# Nanobody edits against an HTH deoR-type domain-containing protein

The nanobody covered a surface formed by the end of a helix, the loop after it, and the strands and tail near the target's C-terminus. This patch mixed hydrophobic side chains with polar groups and exposed backbone. The target was an HTH deoR-type domain-containing protein from a Flavobacteriia bacterium, and the sequence may represent one domain of it. All structures and binding outcomes here were computed, not measured.

Target sequence: MYFLDKLNVLTQRLDAKYDVFKSKGRYLNERQKEIKEYLIINQPLKISDIAKRFENININTIKKDLQYMKKEQIIISVGKGKGTIYLIEKEK

Starting nanobody: EVQLQASGGGLVQAGGSLRLSCAASRSISDFYLLGWYRQAPGKQRELVASINFYGNTNYPDSVKGRFAISRDNAENTVYLQMNSLKPEDTAVYYCNTIEDPYGEFWGQGTQVTVSS

The predicted pose of the binder on its target:
Amino acid sequence: MYFLDKLNVLTQRLDAKYDVFKSKGRYLNERQKEIKEYLIINQPLKISDIAKRFENININTIKKDLQYMKKEQIIISVGKGKGTIYLIEKEK
Amino acid sequence: EVQLQASGGGLVQAGGSLRLSCAASRSISDFYLLGWYRQAPGKQRELVASINFYGNTNYPDSVKGRFAISRDNAENTVYLQMNSLKPEDTAVYYCNTIEDPYGEFWGQGTQVTVSS
């Protein structure tokens, strides 16, 4: 029935998103790829360190980038508040 | 739980060298970050060296070229080689490890005093 068809389509879409997520970096725009590369080389970094490197970009945009990258398990954060540091998630 | 024991501090003349050691109570080979921090009187603790999971090292400009972090996974030990020491390097030095987002561990400090 139409209900079961919609569920099957949703399941296929979730599987596809999971596969792309596992590929790491496919969902990142060019700015986010630059932030990732900067973290790989220079971690641990605070948001202030990242904002200083990307000073032509609004800090709120950088905050959204970090939140997205954290949600997508590209990075982790450790600590709270202004002392929060960001690290690259381990591959695999 | 990881216990960290820092050692190797002491009194040294300006221009001299010291090697700090931080022995971990178990394997640190898969940790996200291994690092050294320092805190001088009246100042905030600052990072002076780190080595991440991929082996990339990071140093602030104040110590870049003079300090080198390394690790020996067989001995579960992190090192800080400090060369060309200056009086402004005088501080208590702490090792730190990050096992995962919830597993940050600190060693006891070791005093480094650099005389002119």
């Amino acid at each position: 029935m139409y209900f079961l068809d919609k569920l099957n389509v949703l399941t296929q879409r979730l599987d596809a998103k999971y596969d792309v997520f596992k590929s790491k970096g496919r969902y990142l725009n060019e700015r986010q790829k630059e932030i990732k590369e900067y973290l790989i080389i220079n971690q641990p970094l605070k948001i202030s360190d990242i904002a200083k490197r990307f000073e032509n970009i609004n800090i709120n945009t950088i905050k959204k980038d970090l939140q997205y990258m954290k949600k997508e398990q590209i990075i982790i954060s450790v600590g709270k508040g202004k002392g929060t540091i960001y690290l690259i998630e381990k591959e695999k | 739980e990881v216990q960290l024991q820092a050692s190797g501090g002491g009194l040294v003349q300006a221009g001299g060298s010291l090697r700090l050691s931080c022995a971990a109570s178990r394997s640190i080979s898969d940790f996200y970050l291994l690092g050294w921090y320092r805190q001088a009187p009246g100042k905030q603790r600052e990072l002076v060296a780190s080595i991440n999971f991929y082996g990339n090292t990071n140093y602030p400009d104040s110590v870049k070229g003079r300090f080198a972090i390394s690790r020996d996974n067989a001995e579960n030990t992190v090192y800080l080689q400090m060369n060309s020491l200056k009086p402004e390097d005088t501080a208590v030095y702490y090792c730190n490890t990050i096992e995962d987002p919830y597993g940050e561990f600190w060693g006891q400090g070791t005093q480094v005093t650099v005389s002119s």

Residues are numbered sequentially along each chain, not by an antibody scheme. Each variant was made from, and compared with, the best design so far.

## 1. N52→T

N52→T, in CDR2, was predicted to impair binding. Binder N52 had hydrogen-bonded to the backbone of target I40 and rested against target Q43. The variant could not be placed reliably on the target, leaving the cause unclear, and the starting design was kept.

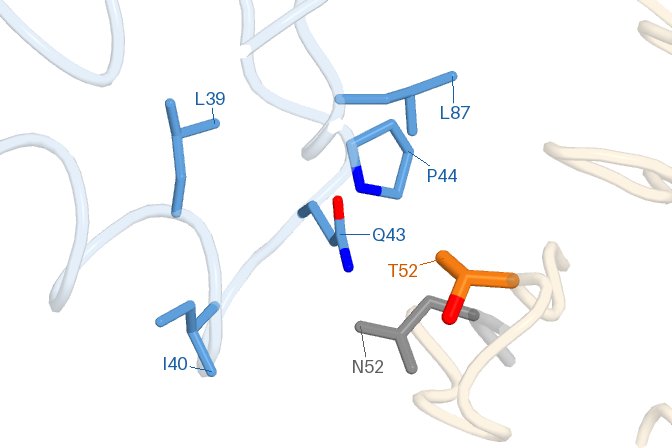
N52→T near target I40, Q43 and L87, with the old side chain gray, the new one orange and target residues blue. Only one of the repeated predictions is pictured each time, with dashes for its possible hydrogen bonds; only those that persist from model to model count as bonds in the text.

## 2. N52→T + Y54→L

The CDR2 pair N52→T + Y54→L was expected to enhance affinity. Binder Y54 had hydrogen-bonded to the backbone of target E89 and E91. In a shifted pose, L54 lay against target I40, T52 met target Q43 and L87, and binder N56 gained hydrogen bonds to target Q43 and the I41 backbone. Since threonine alone had fared worse, its effect apparently depended on its neighbor. Both edits were carried forward.

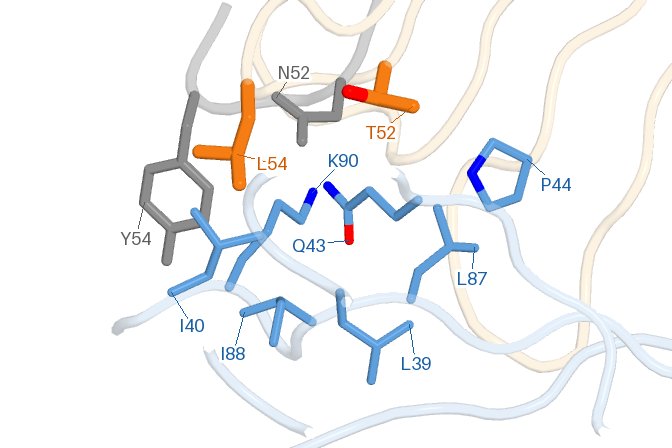
N52→T + Y54→L near target I40, Q43, L87 and K90.

## 3. P101→A + G103→A

In CDR3, P101→A + G103→A was computed to be favorable. Binder P101 had packed against target I76, whereas A101 only grazed target I76, S77 and V78. Position 103 had no stable contact before or after. The contacts did not explain the gain, though replacing proline and glycine may have changed the loop's preferred shape. Both edits were kept, with neither credited separately.

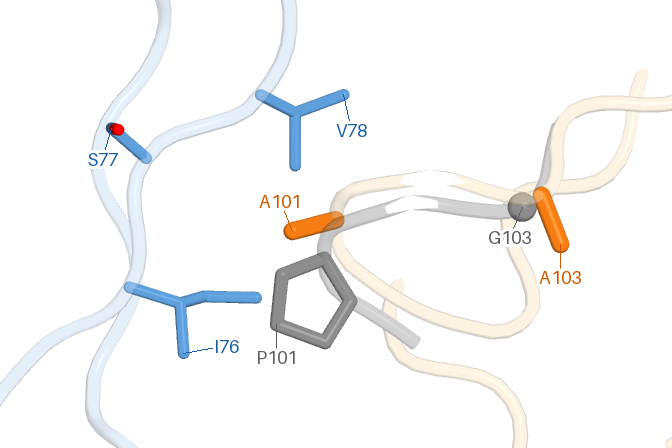
P101→A + G103→A near target I76, S77 and V78.

## 4. L54→F

L54→F, in CDR2, was predicted to be strongly deleterious. Binder L54 had by now only brushed target I40 and Q43, and the phenylalanine settled against target I88. Binder Y32 and N56 lost hydrogen bonds to the backbone of target K90 and I40, respectively. The larger ring may have displaced its neighbors, and leucine stayed.

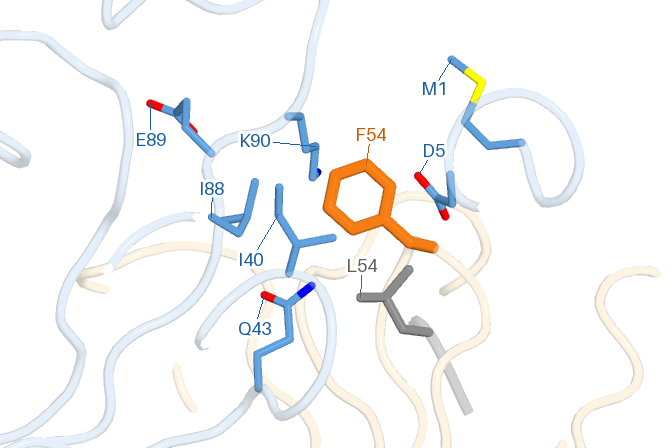
L54→F near target I40, Q43 and I88.

## 5. L33→M

The CDR1 edit L33→M was predicted to improve binding. Methionine kept leucine's contact with target P44 and also reached target I85, probably because its longer, flexible chain could bridge these nonpolar residues. Binder S50 gained contact with target P44, and binder T52 formed a hydrogen bond to target Q43. This became the best design so far.

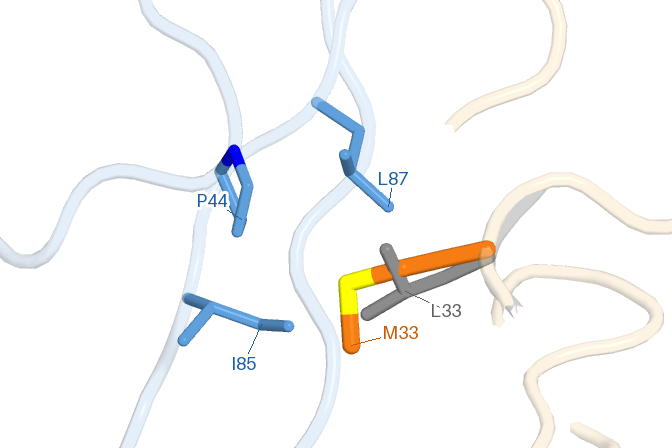
L33→M near target P44, I85 and L87.

## 6. F53→I + L54→R

F53→I + L54→R, both in CDR2, was expected to reduce affinity sharply. Binder F53 had lain against target I88 and K90, and L54 against target I40. No dependable pose emerged for the variant. Losing a ring and adding a charge could each have disrupted this hydrophobic contact, but the pair could not separate them. Neither was kept.

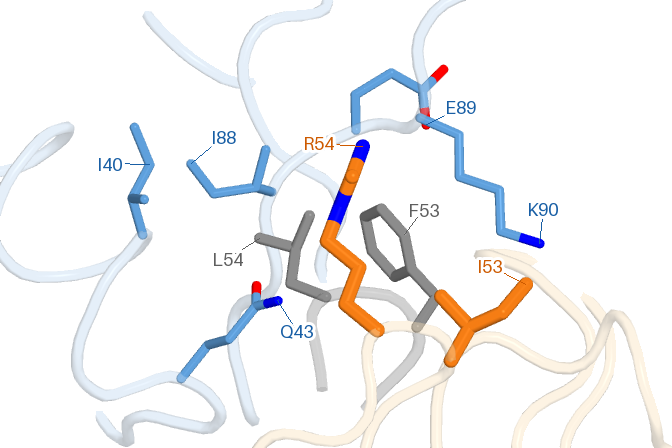
F53→I + L54→R near target I40, I88 and K90, with the variant laid onto the earlier design's pose.

## 7. N58→T

N58→T, in CDR2, was predicted to be neutral. The hydrogen bond from this position moved from the backbone of target N42 to that of target Q43, and binder N56 rearranged its own bonds. Either small polar residue seemed adequate beside this loop. Asparagine was retained.

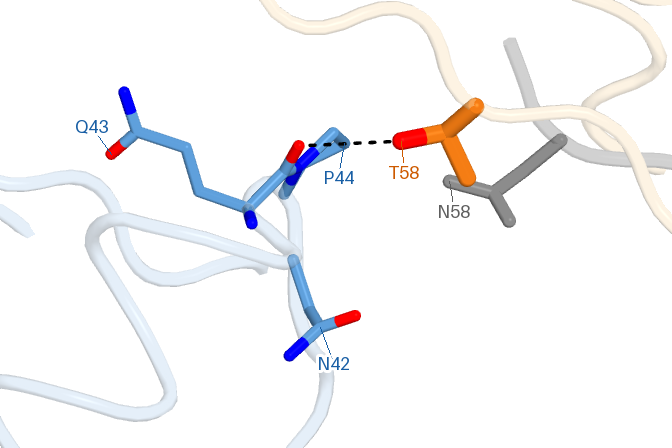
N58→T near target N42, Q43 and P44.

## 8. F53→G

For F53→G, in CDR2, the computed outcome was highly unfavorable. Glycine removed the ring that had covered target I88 and K90, and the binding pose became uncertain. Lost packing and a looser loop were both plausible causes. The edit was dropped.

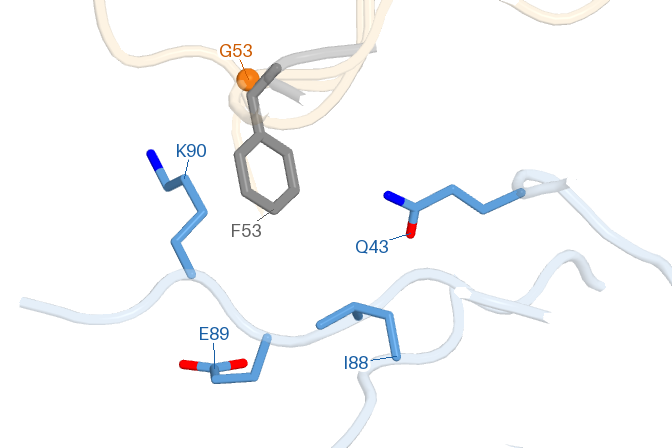
F53→G near target I88, E89 and K90.

## 9. S50→M + N58→L

The CDR2 edits S50→M + N58→L were predicted to impair binding severely. Binder M50 touched target P44 as serine had, while L58 hardly reached it and could not replace asparagine's hydrogen bond to the target N42 backbone. Binder T52 also lost its bond to target Q43. Crowding or lost polarity may have been responsible, and both edits were discarded.

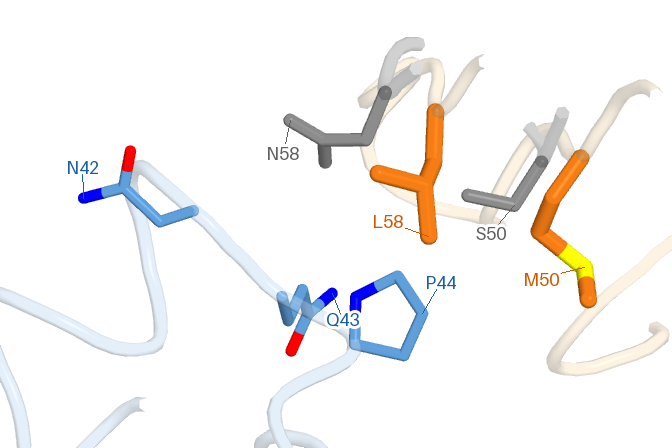
S50→M + N58→L near target N42, Q43 and P44.

## 10. T57→I

T57→I, in CDR2, was predicted to be beneficial. Neither residue made lasting contact with the target. Binder L54 gained packing against target I88, while binder N58 lost its bond to the target N42 backbone. Any benefit was probably indirect, perhaps through the shape of CDR2. The edit was carried forward.

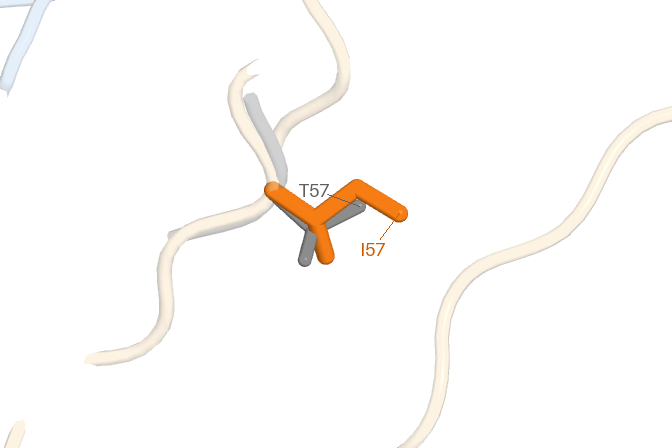
T57→I, with the old binder laid onto the new pose and no target residue close enough to draw.

## 11. T52→V

T52→V, in CDR2, was expected to reduce affinity. Valine resembles threonine in shape and still touched target Q43, but had no hydroxyl to bond with it. Binder N56 also lost its bond to that glutamine, and binder L54 came away from target I40 and I88. The hydroxyl appeared to help organize the loop, so threonine stayed.

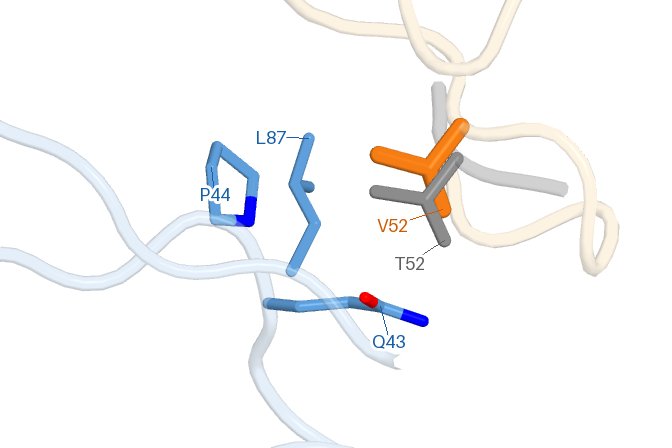
T52→V near target Q43, P44 and L87.

## 12. Y32→R + N58→R

Y32→R + N58→R, in CDR1 and CDR2, was computed to be very unfavorable. Binder Y32 had packed against target I76, L87, E89 and K90, hydrogen-bonding to E89 and the K90 backbone. R32 formed a salt bridge with target E89 but lost L87 and the backbone bond. Position 58 traded a bond to the target Q43 backbone for bonds to N42. The new polar contacts apparently did not compensate, though neither edit could be blamed alone. Both were dropped.

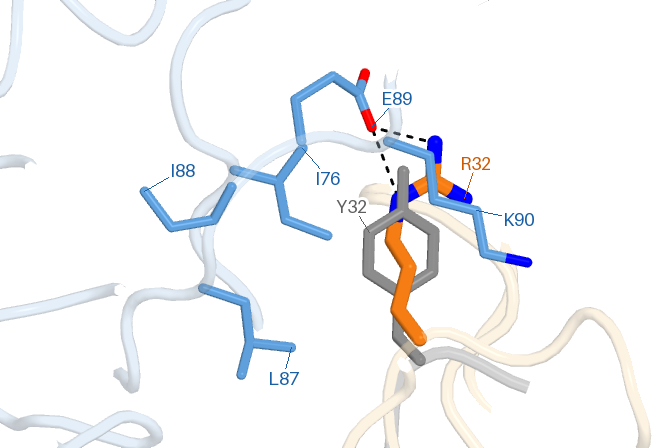
Y32→R near target I76, L87, E89 and K90.

## 13. L54→R

Binding was predicted to be impaired by L54→R, in CDR2. Leucine had rested against target I40 and I88, whereas arginine only skimmed target I40 and Q43, and binder T52 lost its hydrogen bond to Q43. A long, charged chain seemed ill suited to the space beside these isoleucines. Leucine was retained.

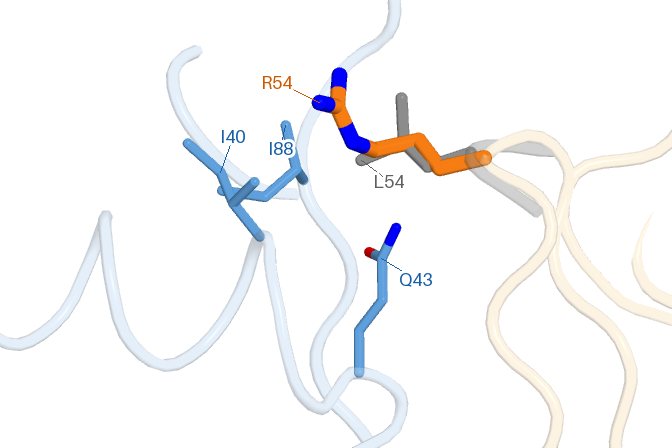
L54→R near target I40, Q43 and I88.

## 14. D30→T

The CDR1 edit D30→T was expected to leave affinity essentially unchanged. Both residues made the same backbone hydrogen bond to target K90, which probably explained why the side chain mattered little. The best design so far kept aspartate.

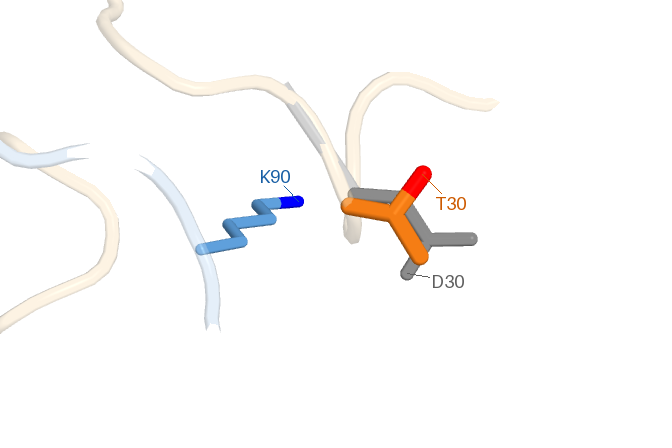
D30→T near target K90.

## 15. Y32→Q

Y32→Q, in CDR1, was predicted to be deleterious. Glutamine still touched target I76, E89 and K90 and bonded to the I88 and K90 backbone, but lost tyrosine's packing on target L87 and its hydrogen bond to E89. Binder I98 also left target I85. A flexible amide seemed a poor substitute for the broad ring, and the edit was not kept.

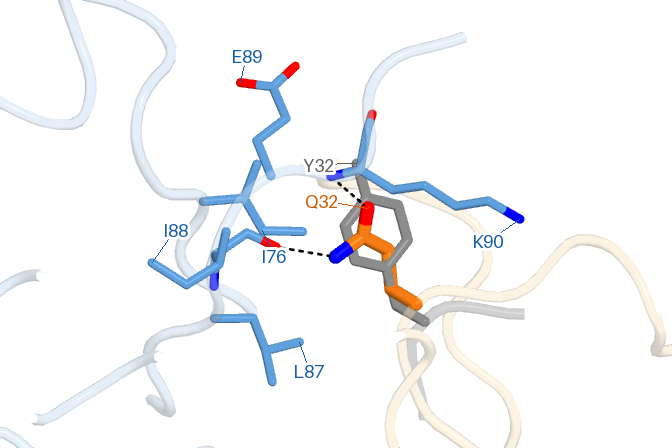
Y32→Q near target I76, L87, E89 and K90.

## 16. F53→E

A large drop in affinity was expected from F53→E, in CDR2. Glutamate stayed against target K90 without forming a salt bridge and lost phenylalanine's contact with target I88. Binder L54 also lost target I40. As with glycine, this suggested a need for nonpolar bulk, and phenylalanine remained.

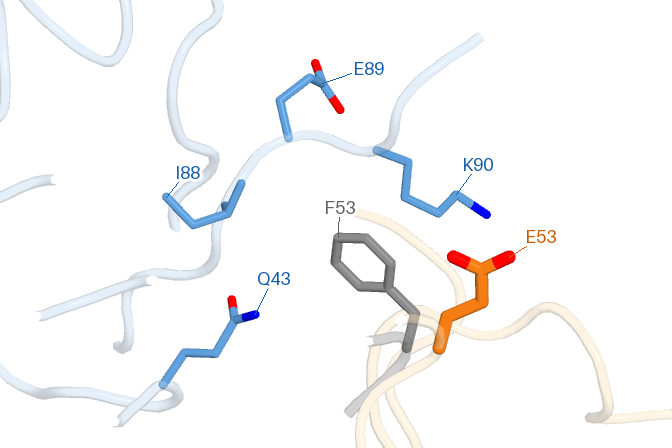
F53→E near target I88, E89 and K90.

## 17. N56→Q

N56→Q, in CDR2, was computed to be unfavorable. Asparagine had hydrogen-bonded to target Q43 and to the backbone of I40 and I41 at the helix end. Glutamine kept the bonds to Q43 and I40 but merely leaned on I41, and binder L54 lost target I88. The extra methylene probably put the amide out of register. Asparagine was kept.

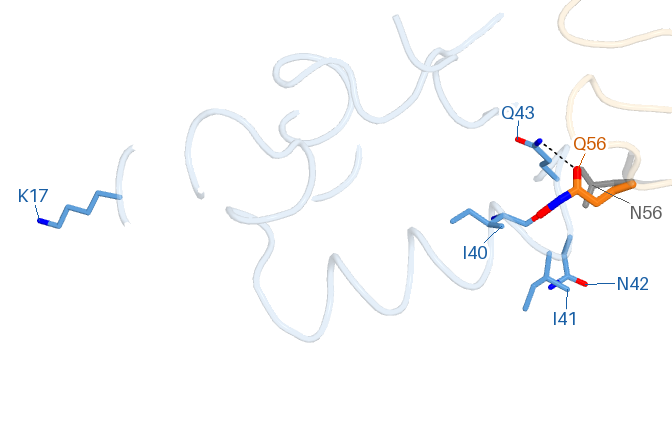
N56→Q near target I40, I41 and Q43.

## 18. T52→N + N56→I

Together, the CDR2 edits T52→N + N56→I were predicted to impair binding greatly. Binder N52 touched target Q43 without threonine's hydrogen bond, and I56 packed against target I40 with none of asparagine's bonds. Dismantling this polar network was a likely cause, though the share of each edit was unresolved. Neither was carried forward.

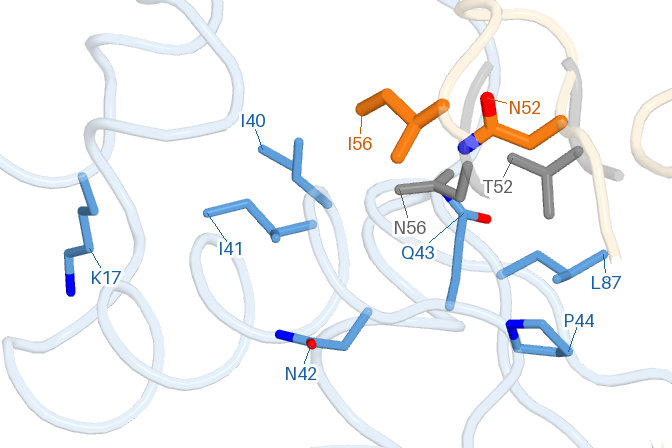
T52→N + N56→I near target I40, I41 and Q43.

## 19. T52→N

On its own, the CDR2 reversion T52→N was predicted to be strongly deleterious. The hydrogen bond to target Q43 disappeared, and binder M33, S50 and L54 lost contact with target I85, P44 and I88, respectively. This edit sufficed for a large loss, so the previous variant said little about I56. Asparagine had been preferred in the starting design, but the edited interface apparently relied on threonine, which stayed.

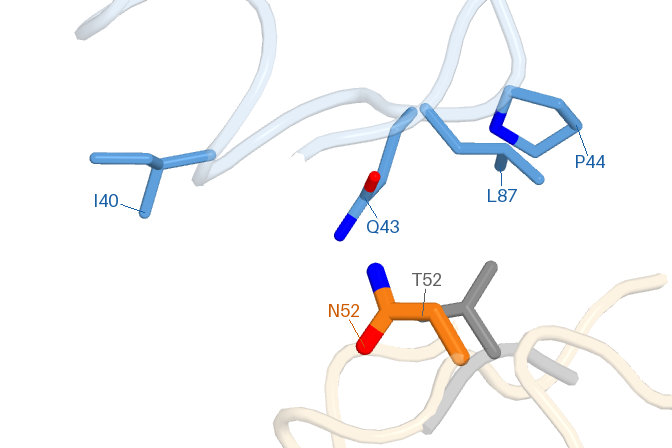
T52→N near target I40, Q43, P44 and L87.

## The resulting design

The best design overall was variant 10, carrying L33→M + N52→T + Y54→L + T57→I + P101→A + G103→A. It was predicted to bind far better than the starting nanobody, with a confidently modelled interface.

Final nanobody: EVQLQASGGGLVQAGGSLRLSCAASRSISDFYMLGWYRQAPGKQRELVASITFLGNINYPDSVKGRFAISRDNAENTVYLQMNSLKPEDTAVYYCNTIEDAYAEFWGQGTQVTVSS

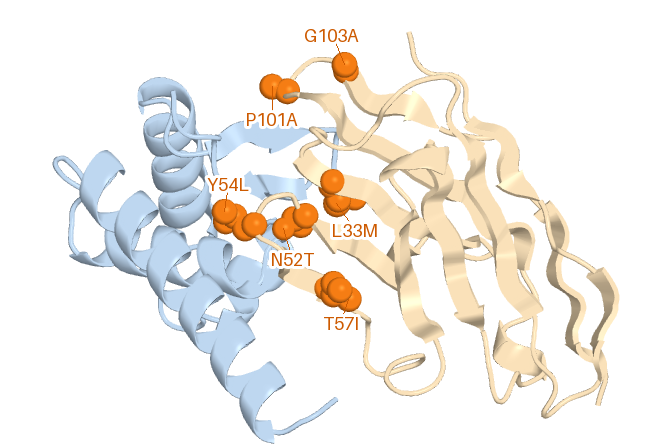
The final complex, with the target pale blue, the binder pale orange and side chains that differ from the start as orange spheres.

## What this target wants from a binder

On the strands and tail, the predictions favored broad nonpolar contact: tyrosine at binder position 32 across target I76, L87, E89 and K90, and phenylalanine at 53 over target I88 and K90. They also favored flexible methionine at 33, spanning target P44 and I85, and leucine at 54, between target I40 and I88.

At the helix end and adjoining loop, they favored short polar side chains. Binder N56 bonded to the backbone of target I40 and I41 and, along with binder T52, to target Q43. Threonine's advantage appeared only in designs that also had L54. Position 58 accepted asparagine or threonine, and position 30 aspartate or threonine. Isoleucine at 57 and the alanine pair at 101 and 103 were favored despite little direct contact.

The predictions argued against removing the rings at 32 or 53, placing phenylalanine or arginine at 54, lengthening the amide at 56, or losing the hydroxyl at 52 from the finished interface.